Editing an antibody Fv against TusD

The target is the sulfurtransferase complex subunit TusD from Thalassotalea.

Target sequence: MKTIAVMITSSPLSNLTATSIALVEQLAARYDTEVIGVFFYQEGALNASASTAIPADEYQTIKQWQTLHQAHSIPLHLCITAAEKRGLSDDWQDSTNILPEFTVSGLGEFVSLYSAADQVIQL

Starting Fv, numbered sequentially along each chain: VH: EVQLVESGGGLVQPGGSLRLSCAASGFEIEIYDMNWVRQAPGKGLEWVSYIQPFDIGSYYADSVKGRFTISRDNAKNSLYLQMNSLRAEDTAVYYCARLPSPGFISLSDELDHYWGQGTLVTVSS VL: DIVMTQSPLSLPVTPGEPASISCRSSQSLLDILGLNALDWYLQKPGQSPQLLIYLASNRASGVPDRFSGSGSGTDFTLKISRVEAEDVGVYYCMQSLDLPTFGQGTRLEIK

Here is the predicted structure of the unmutated complex.
Amino acid sequence: MKTIAVMITSSPLSNLTATSIALVEQLAARYDTEVIGVFFYQEGALNASASTAIPADEYQTIKQWQTLHQAHSIPLHLCITAAEKRGLSDDWQDSTNILPEFTVSGLGEFVSLYSAADQVIQL
Amino acid sequence: EVQLVESGGGLVQPGGSLRLSCAASGFEIEIYDMNWVRQAPGKGLEWVSYIQPFDIGSYYADSVKGRFTISRDNAKNSLYLQMNSLRAEDTAVYYCARLPSPGFISLSDELDHYWGQGTLVTVSS
Amino acid sequence: DIVMTQSPLSLPVTPGEPASISCRSSQSLLDILGLNALDWYLQKPGQSPQLLIYLASNRASGVPDRFSGSGSGTDFTLKISRVEAEDVGVYYCMQSLDLPTFGQGTRLEIK
């Protein structure tokens, strides 16, 4: 069993995001690999936004991350500093604009993923 | 556009020290493996050192272990190479580079043009 | 650790003719994803290296399609279908499966 960590730096509106999701799904489905976590950094933090409205006739990036998390129990880690820079918060007025599938994490969680993984892929 | 600009090269005597700097723009160096590669006059490329994202680890060629230290300052988006106990065989052009490394692949924004222009270090009496 | 061996080390070519450069590694460069951790660089006179081919066979952005890479595992080839005057320089293969190492370089010259 080989372990893989993924860092997402592309926004949900990037053309690369559909490819990224397909890659994570394929790796999670393989018997010889395990995706131990996905860490969202830089523009990738916007994938965790509850406020993003993607038109129904476009690729539903955010729903696909939610489905991946639910189907494979893949941890989705949202970098707290990247999120705050982009207006995302889980403690604003006892409310949040971060989707519940995402766990707010610090860089220490990425370091843990990096150290535990046999391969890190940045997308 | 990605740019890497090295500085700090110069003439130094054997046994001396020198600190090289590399200013990066167009990307955040914090999330990439950053490398120093050198080229002695008229010779081929020799990898010197790399530092992993978030300073997880640092690695060195055997020829420089214990003498050179790679580091970065993420606030200044800059990479450094502290060179101590310099020898004549360390004379080279030193390149700052973003290169692929063991266990890390970036597919988000290209693998295809991330070298600086180099800075010359001459170790001579 | 991983030794990269290029051949030939000197390659005089008549303009318009094809050229081929071999790179051999002391061990397989296939990673856990099945990708070959092998890149090709060109260093033109007085310049820093520039990427030509990554992951054995993918052309870097802006590289003419007369350049192609092939091979897998331990044996890799860079081909230039028709050499032009601007192709003069030293070609290096580099592996990144382990601590990076370069081939010795192949000097391509117009004869």

Every structure and binding effect here comes from a computational model's assessment of the interface, and none is measured.

The first mutant combines VH I56G and F104Y, and is predicted to impair binding relative to the start. Glycine removes the side chain that lay against target Val111 and Tyr114. VH Tyr104 keeps the phenylalanine's packing and hydrogen-bonds to target Gln122, but VH Ile31, Tyr32 and Ser106 lose their bonds to that glutamine. Either disturbance could be responsible, and the start remains the working design.

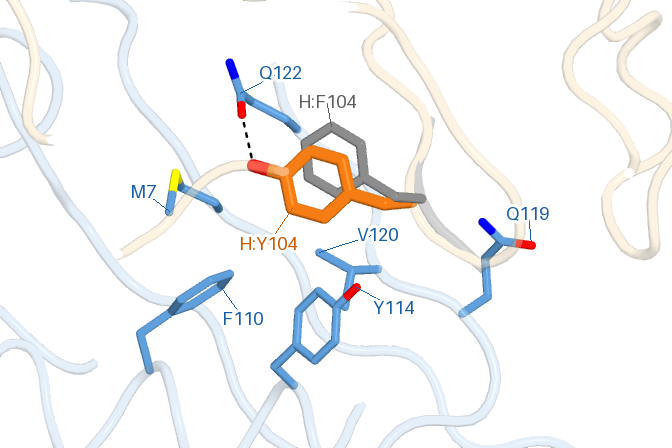
VH F104Y near target Tyr114, Val120 and Gln122, with the old side chain gray, the new one orange and the target blue. Each close-up shows one of several predicted models, with close polar atoms joined by dashes; the text counts only contacts that most of the models share.

VH E28H with VL D31L is computed to be strongly unfavorable. VH Glu28 had hydrogen-bonded to target Gln42, while VL Asp31 only grazed target Gln119. The model cannot place this mutant reliably, so there are no new contacts to interpret.

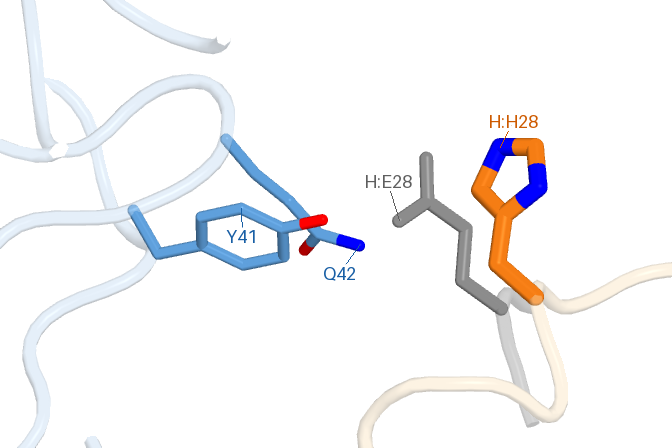
VH E28H beside target Tyr41 and Gln42.

VH G103K with VL D31N is predicted to improve binding. VH Gly103 offered only a main-chain hydrogen bond to target Val120. Lysine keeps it, rests against target Tyr114 and Val120, and bonds to the backbone of target Tyr114 and Ala117. A helix ends here, and its exposed carbonyls plausibly suit a positive amine. VL Asn31 makes no lasting contact, so lysine is the likelier contributor, though it is not tested alone. Both edits enter the working design.

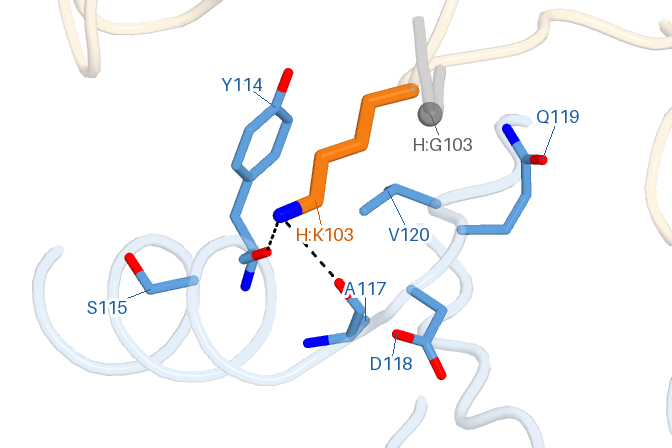
VH G103K with target Tyr114, Ala117 and Val120.

Pairing VH Y32S and L107Q leaves predicted binding about level. VH Ser32 lets go of target Gln122, and VH Gln107 gives up the leucine's packing against target Ile121 and Leu123 and its backbone bond to Gln122. The contacts do not explain why this costs so little. Neither edit is kept.

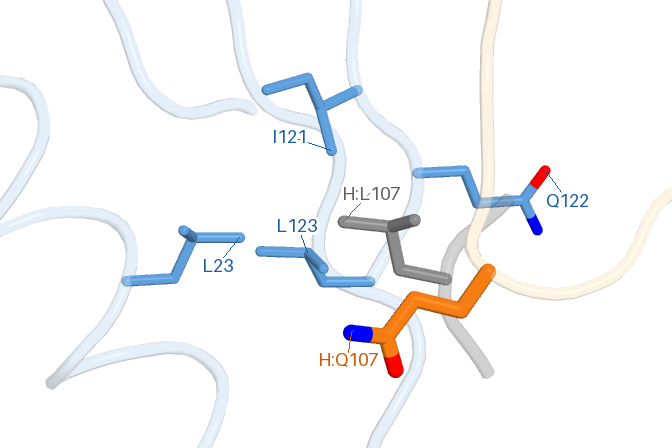
VH L107Q near target Ile121, Gln122 and Leu123.

The combination of VH L107I and H113I is computed to be favorable and becomes the working design. VH Ile107 retains only the leucine's contact with target Leu123, and VH position 113 stays off the interface. Meanwhile VL Ile32 reaches target Thr33, and VL Leu33 meets target Leu23. A shift toward VL packing may be the benefit, although VH Glu28 and Glu30 lose their hydrogen bonds.

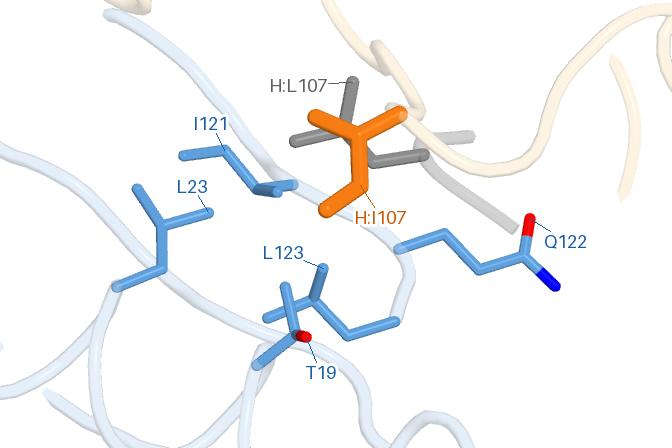
VH L107I with target Leu23, Ile121 and Leu123.

With VH I56A and K103W, the mutant is predicted to impair binding severely. Tryptophan preserves the main-chain bond to target Val120 but none of the lysine's side-chain contacts. Alanine is too short to reach target Val111 and only brushes Tyr114. Both edits loosen the hold around the same helix, which probably explains the large loss.

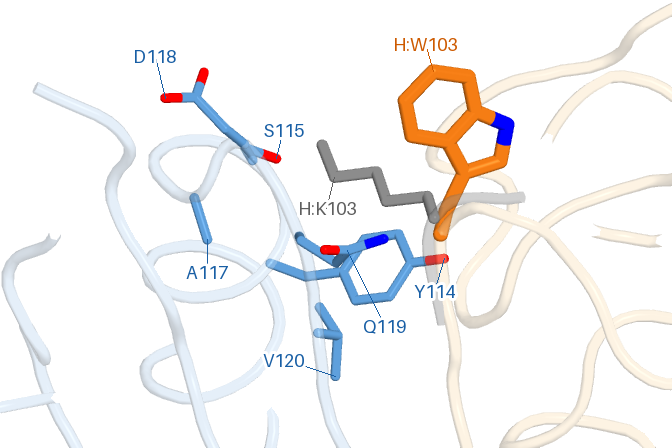
VH K103W beside target Tyr114, Ala117 and Val120.

Next come VH E28T and F104R, together computed to be unfavorable. VH Phe104 had covered target Met7, Tyr114, Val120 and Gln122, whereas arginine only hydrogen-bonds to Gln122. A long, charged side chain may sit poorly on this largely nonpolar patch. VH position 28 makes marginal contact either way.

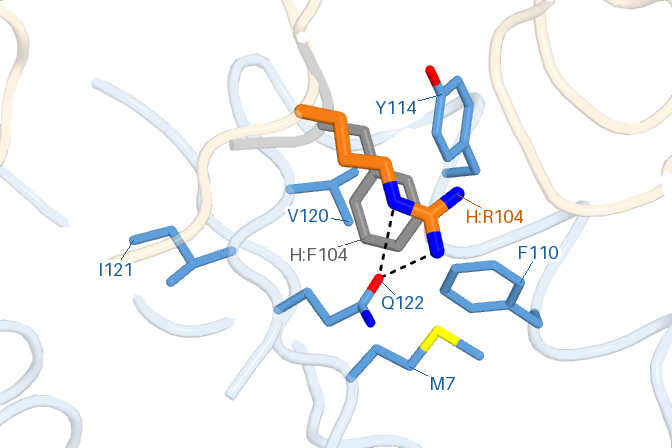
VH F104R near target Met7, Tyr114, Val120 and Gln122.

VH S106T plus VL I32T is predicted to impair binding. VH Thr106 settles against target Gln122. VL Thr32 gains a hydrogen bond to target Gln119 but trades Ile4 and Thr33 for Lys2, and neighboring VL Leu33 leaves target Leu23. The lost nonpolar packing may outweigh the new polar bond.

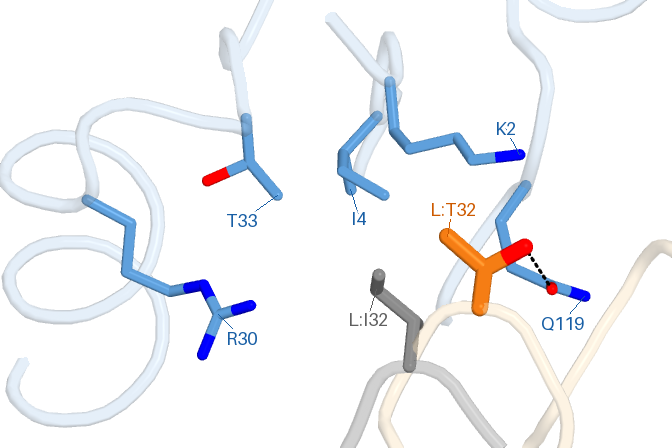
VL I32T with target Lys2, Ile4, Thr33 and Gln119.

For VH Y32D with P102E, the effect is computed to be very unfavorable. VH Glu102 loses the proline's backbone bond to target Gln119, VH Asp32 scarcely reaches target Gln122, and VH Phe104 slips off target Tyr114. Proline's rigidity may have been shaping CDR-H3, and carboxylates near an interface can be costly without partners.

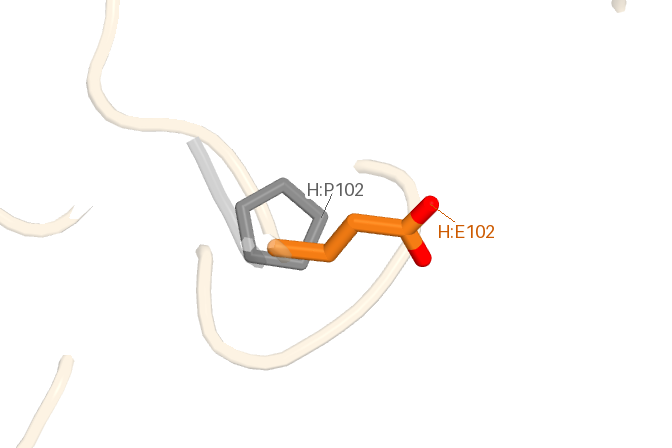
VH P102E, with no target residue near enough to draw.

VH I29F and F104N together are computed to be roughly neutral and are not carried forward. VH position 29 has no stable contact before or after. VH Asn104 loses target Met7 but still lies against Tyr114, Val120 and Gln122, and hydrogen-bonds to the last. The aromatic ring therefore appears dispensable.

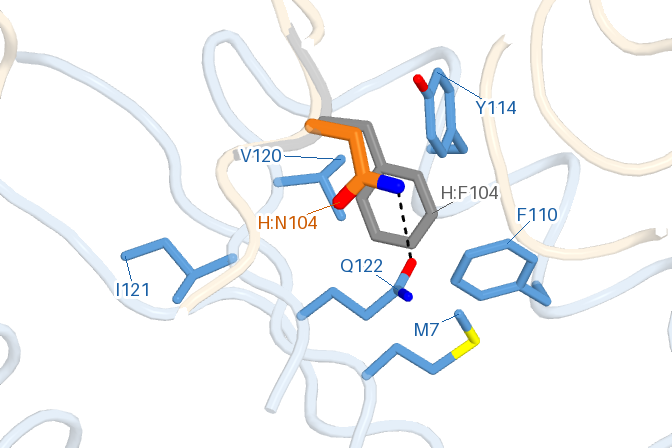
VH F104N beside target Met7, Tyr114, Val120 and Gln122.

A mutant carrying VH P53L and K103Q is predicted to impair binding sharply. VH Leu53 adds contact with target Phe110, and glutamine reproduces the lysine's bonds to the backbone of target Tyr114 and Ala117. Packing against target Val120 is lost, as is some VL packing. Hydrogen bonds alone may not replace lysine's charge, though removing the CDR-H2 proline could also contribute.

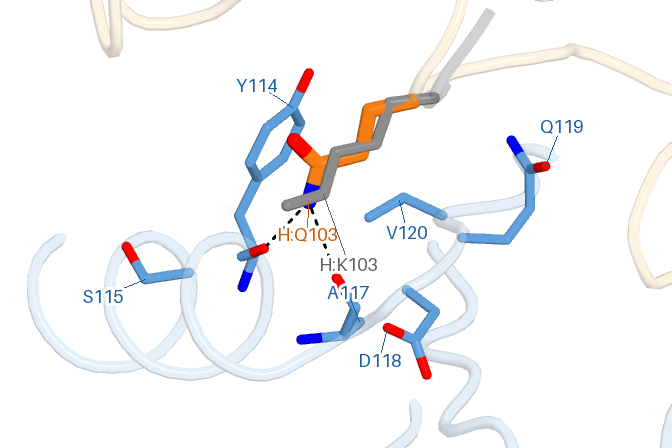
VH K103Q near target Tyr114, Ala117 and Val120.

VH K103L alongside VL I32T is computed to be highly unfavorable. Leucine has no side-chain donor for the backbone of target Tyr114 and Ala117, and leans on Gln119 instead. VL Thr32 again leaves target Ile4 and Thr33. The drop exceeds that of the earlier VL I32T mutant, which again suggests that the lysine matters.

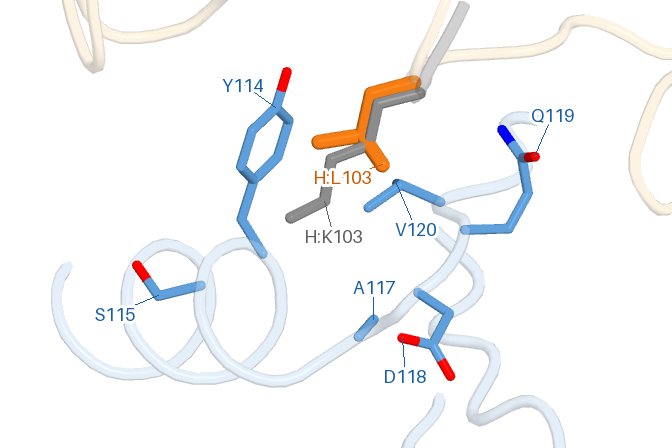
VH K103L with target Tyr114, Ala117 and Gln119.

After VH P53M and I105L, predicted binding is essentially unchanged, and the working design stays as it is. VH Met53 adds target Phe110 to its contact with Tyr114. VH Leu105 shifts its packing from target Ile121 to Gln119 but keeps the main-chain bonds to Val120 and Gln122. That backbone pairing is probably the position's main job.

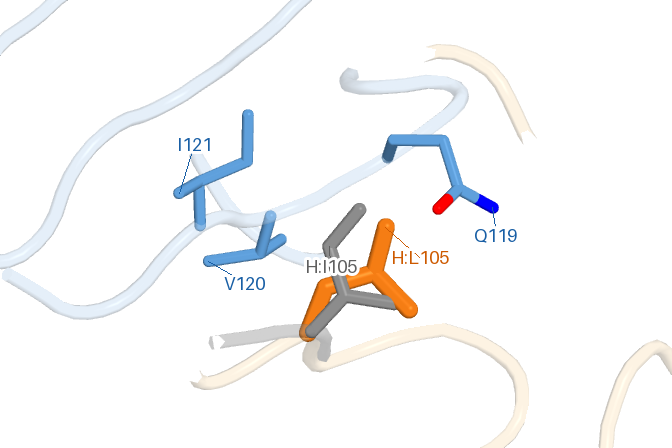
VH I105L beside target Gln119, Val120 and Ile121.

VH F104N paired with S106I is predicted to improve binding, and both edits are kept. VH Ile106 lies against target Gln122, which serine hardly reached. VH Asn104 exchanges the ring's packing for a hydrogen bond to that glutamine, VH Ile31 picks up target Met7, and VH Glu28 and Glu30 regain their bonds. Since F104N was neutral with another partner, the gain may come from isoleucine's larger nonpolar surface or from the combination.

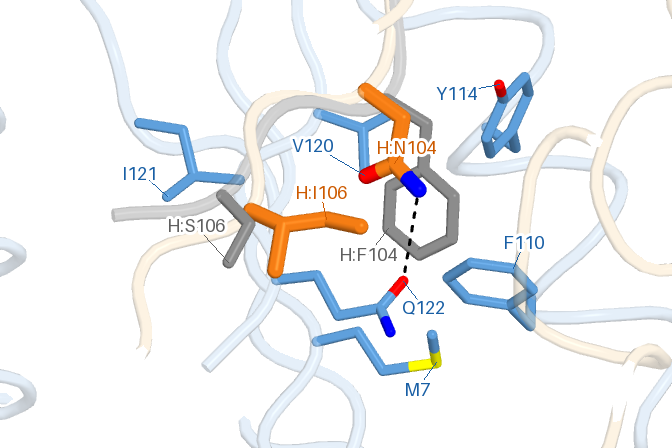
VH F104N and S106I near target Met7, Tyr114, Val120 and Gln122.

This is the best design overall, predicted to bind far better than the start. It carries VH G103K, F104N, S106I, L107I and H113I, plus VL D31N.

Final Fv: VH: EVQLVESGGGLVQPGGSLRLSCAASGFEIEIYDMNWVRQAPGKGLEWVSYIQPFDIGSYYADSVKGRFTISRDNAKNSLYLQMNSLRAEDTAVYYCARLPSPKNIIISDELDIYWGQGTLVTVSS VL: DIVMTQSPLSLPVTPGEPASISCRSSQSLLNILGLNALDWYLQKPGQSPQLLIYLASNRASGVPDRFSGSGSGTDFTLKISRVEAEDVGVYYCMQSLDLPTFGQGTRLEIK

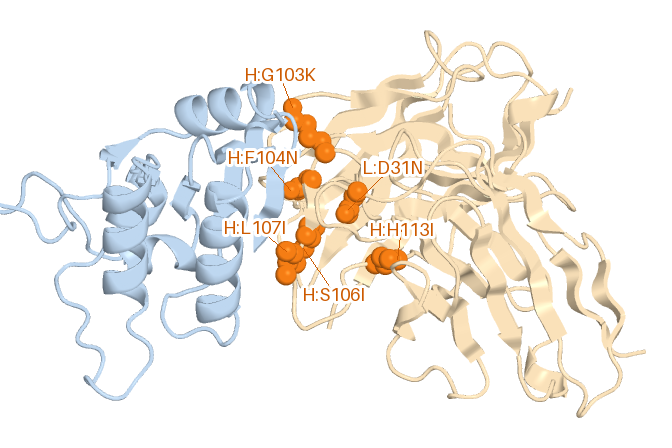
The final complex, with the target pale blue, the binder pale orange and side chains that differ from the start as orange spheres.

The predictions favor a CDR-H3 whose backbone, at VH positions 103, 105 and 107, pairs with the target strand at Val120 and Gln122. On that frame they prefer VH Lys103 reaching the helix end at target Tyr114 and Ala117, with VH Pro102 beside it. VH position 104 accepts phenylalanine or asparagine, the latter doing best with VH Ile106 against target Gln122. Isoleucine or leucine suits VH position 105, and the best design has isoleucine at 107.

Around this core, the predictions favor nonpolar side chains: VH Ile56 on target Val111 and Tyr114, and VL Ile32 near target Thr33 and Gln119. VH Ile31 and Phe54 also supply packing but were never varied. The changes to avoid, each seen only in paired edits, are replacing VH Lys103, shrinking VH Ile56, putting arginine at VH 104 or threonine at VL 32, and adding acids at VH 32 and 102. Hydrogen bonds from VH Glu28 and Glu30 to target Gln42 and Tyr41 appear in favorable and unfavorable mutants alike, so gaining them is a poor guide to predicted binding.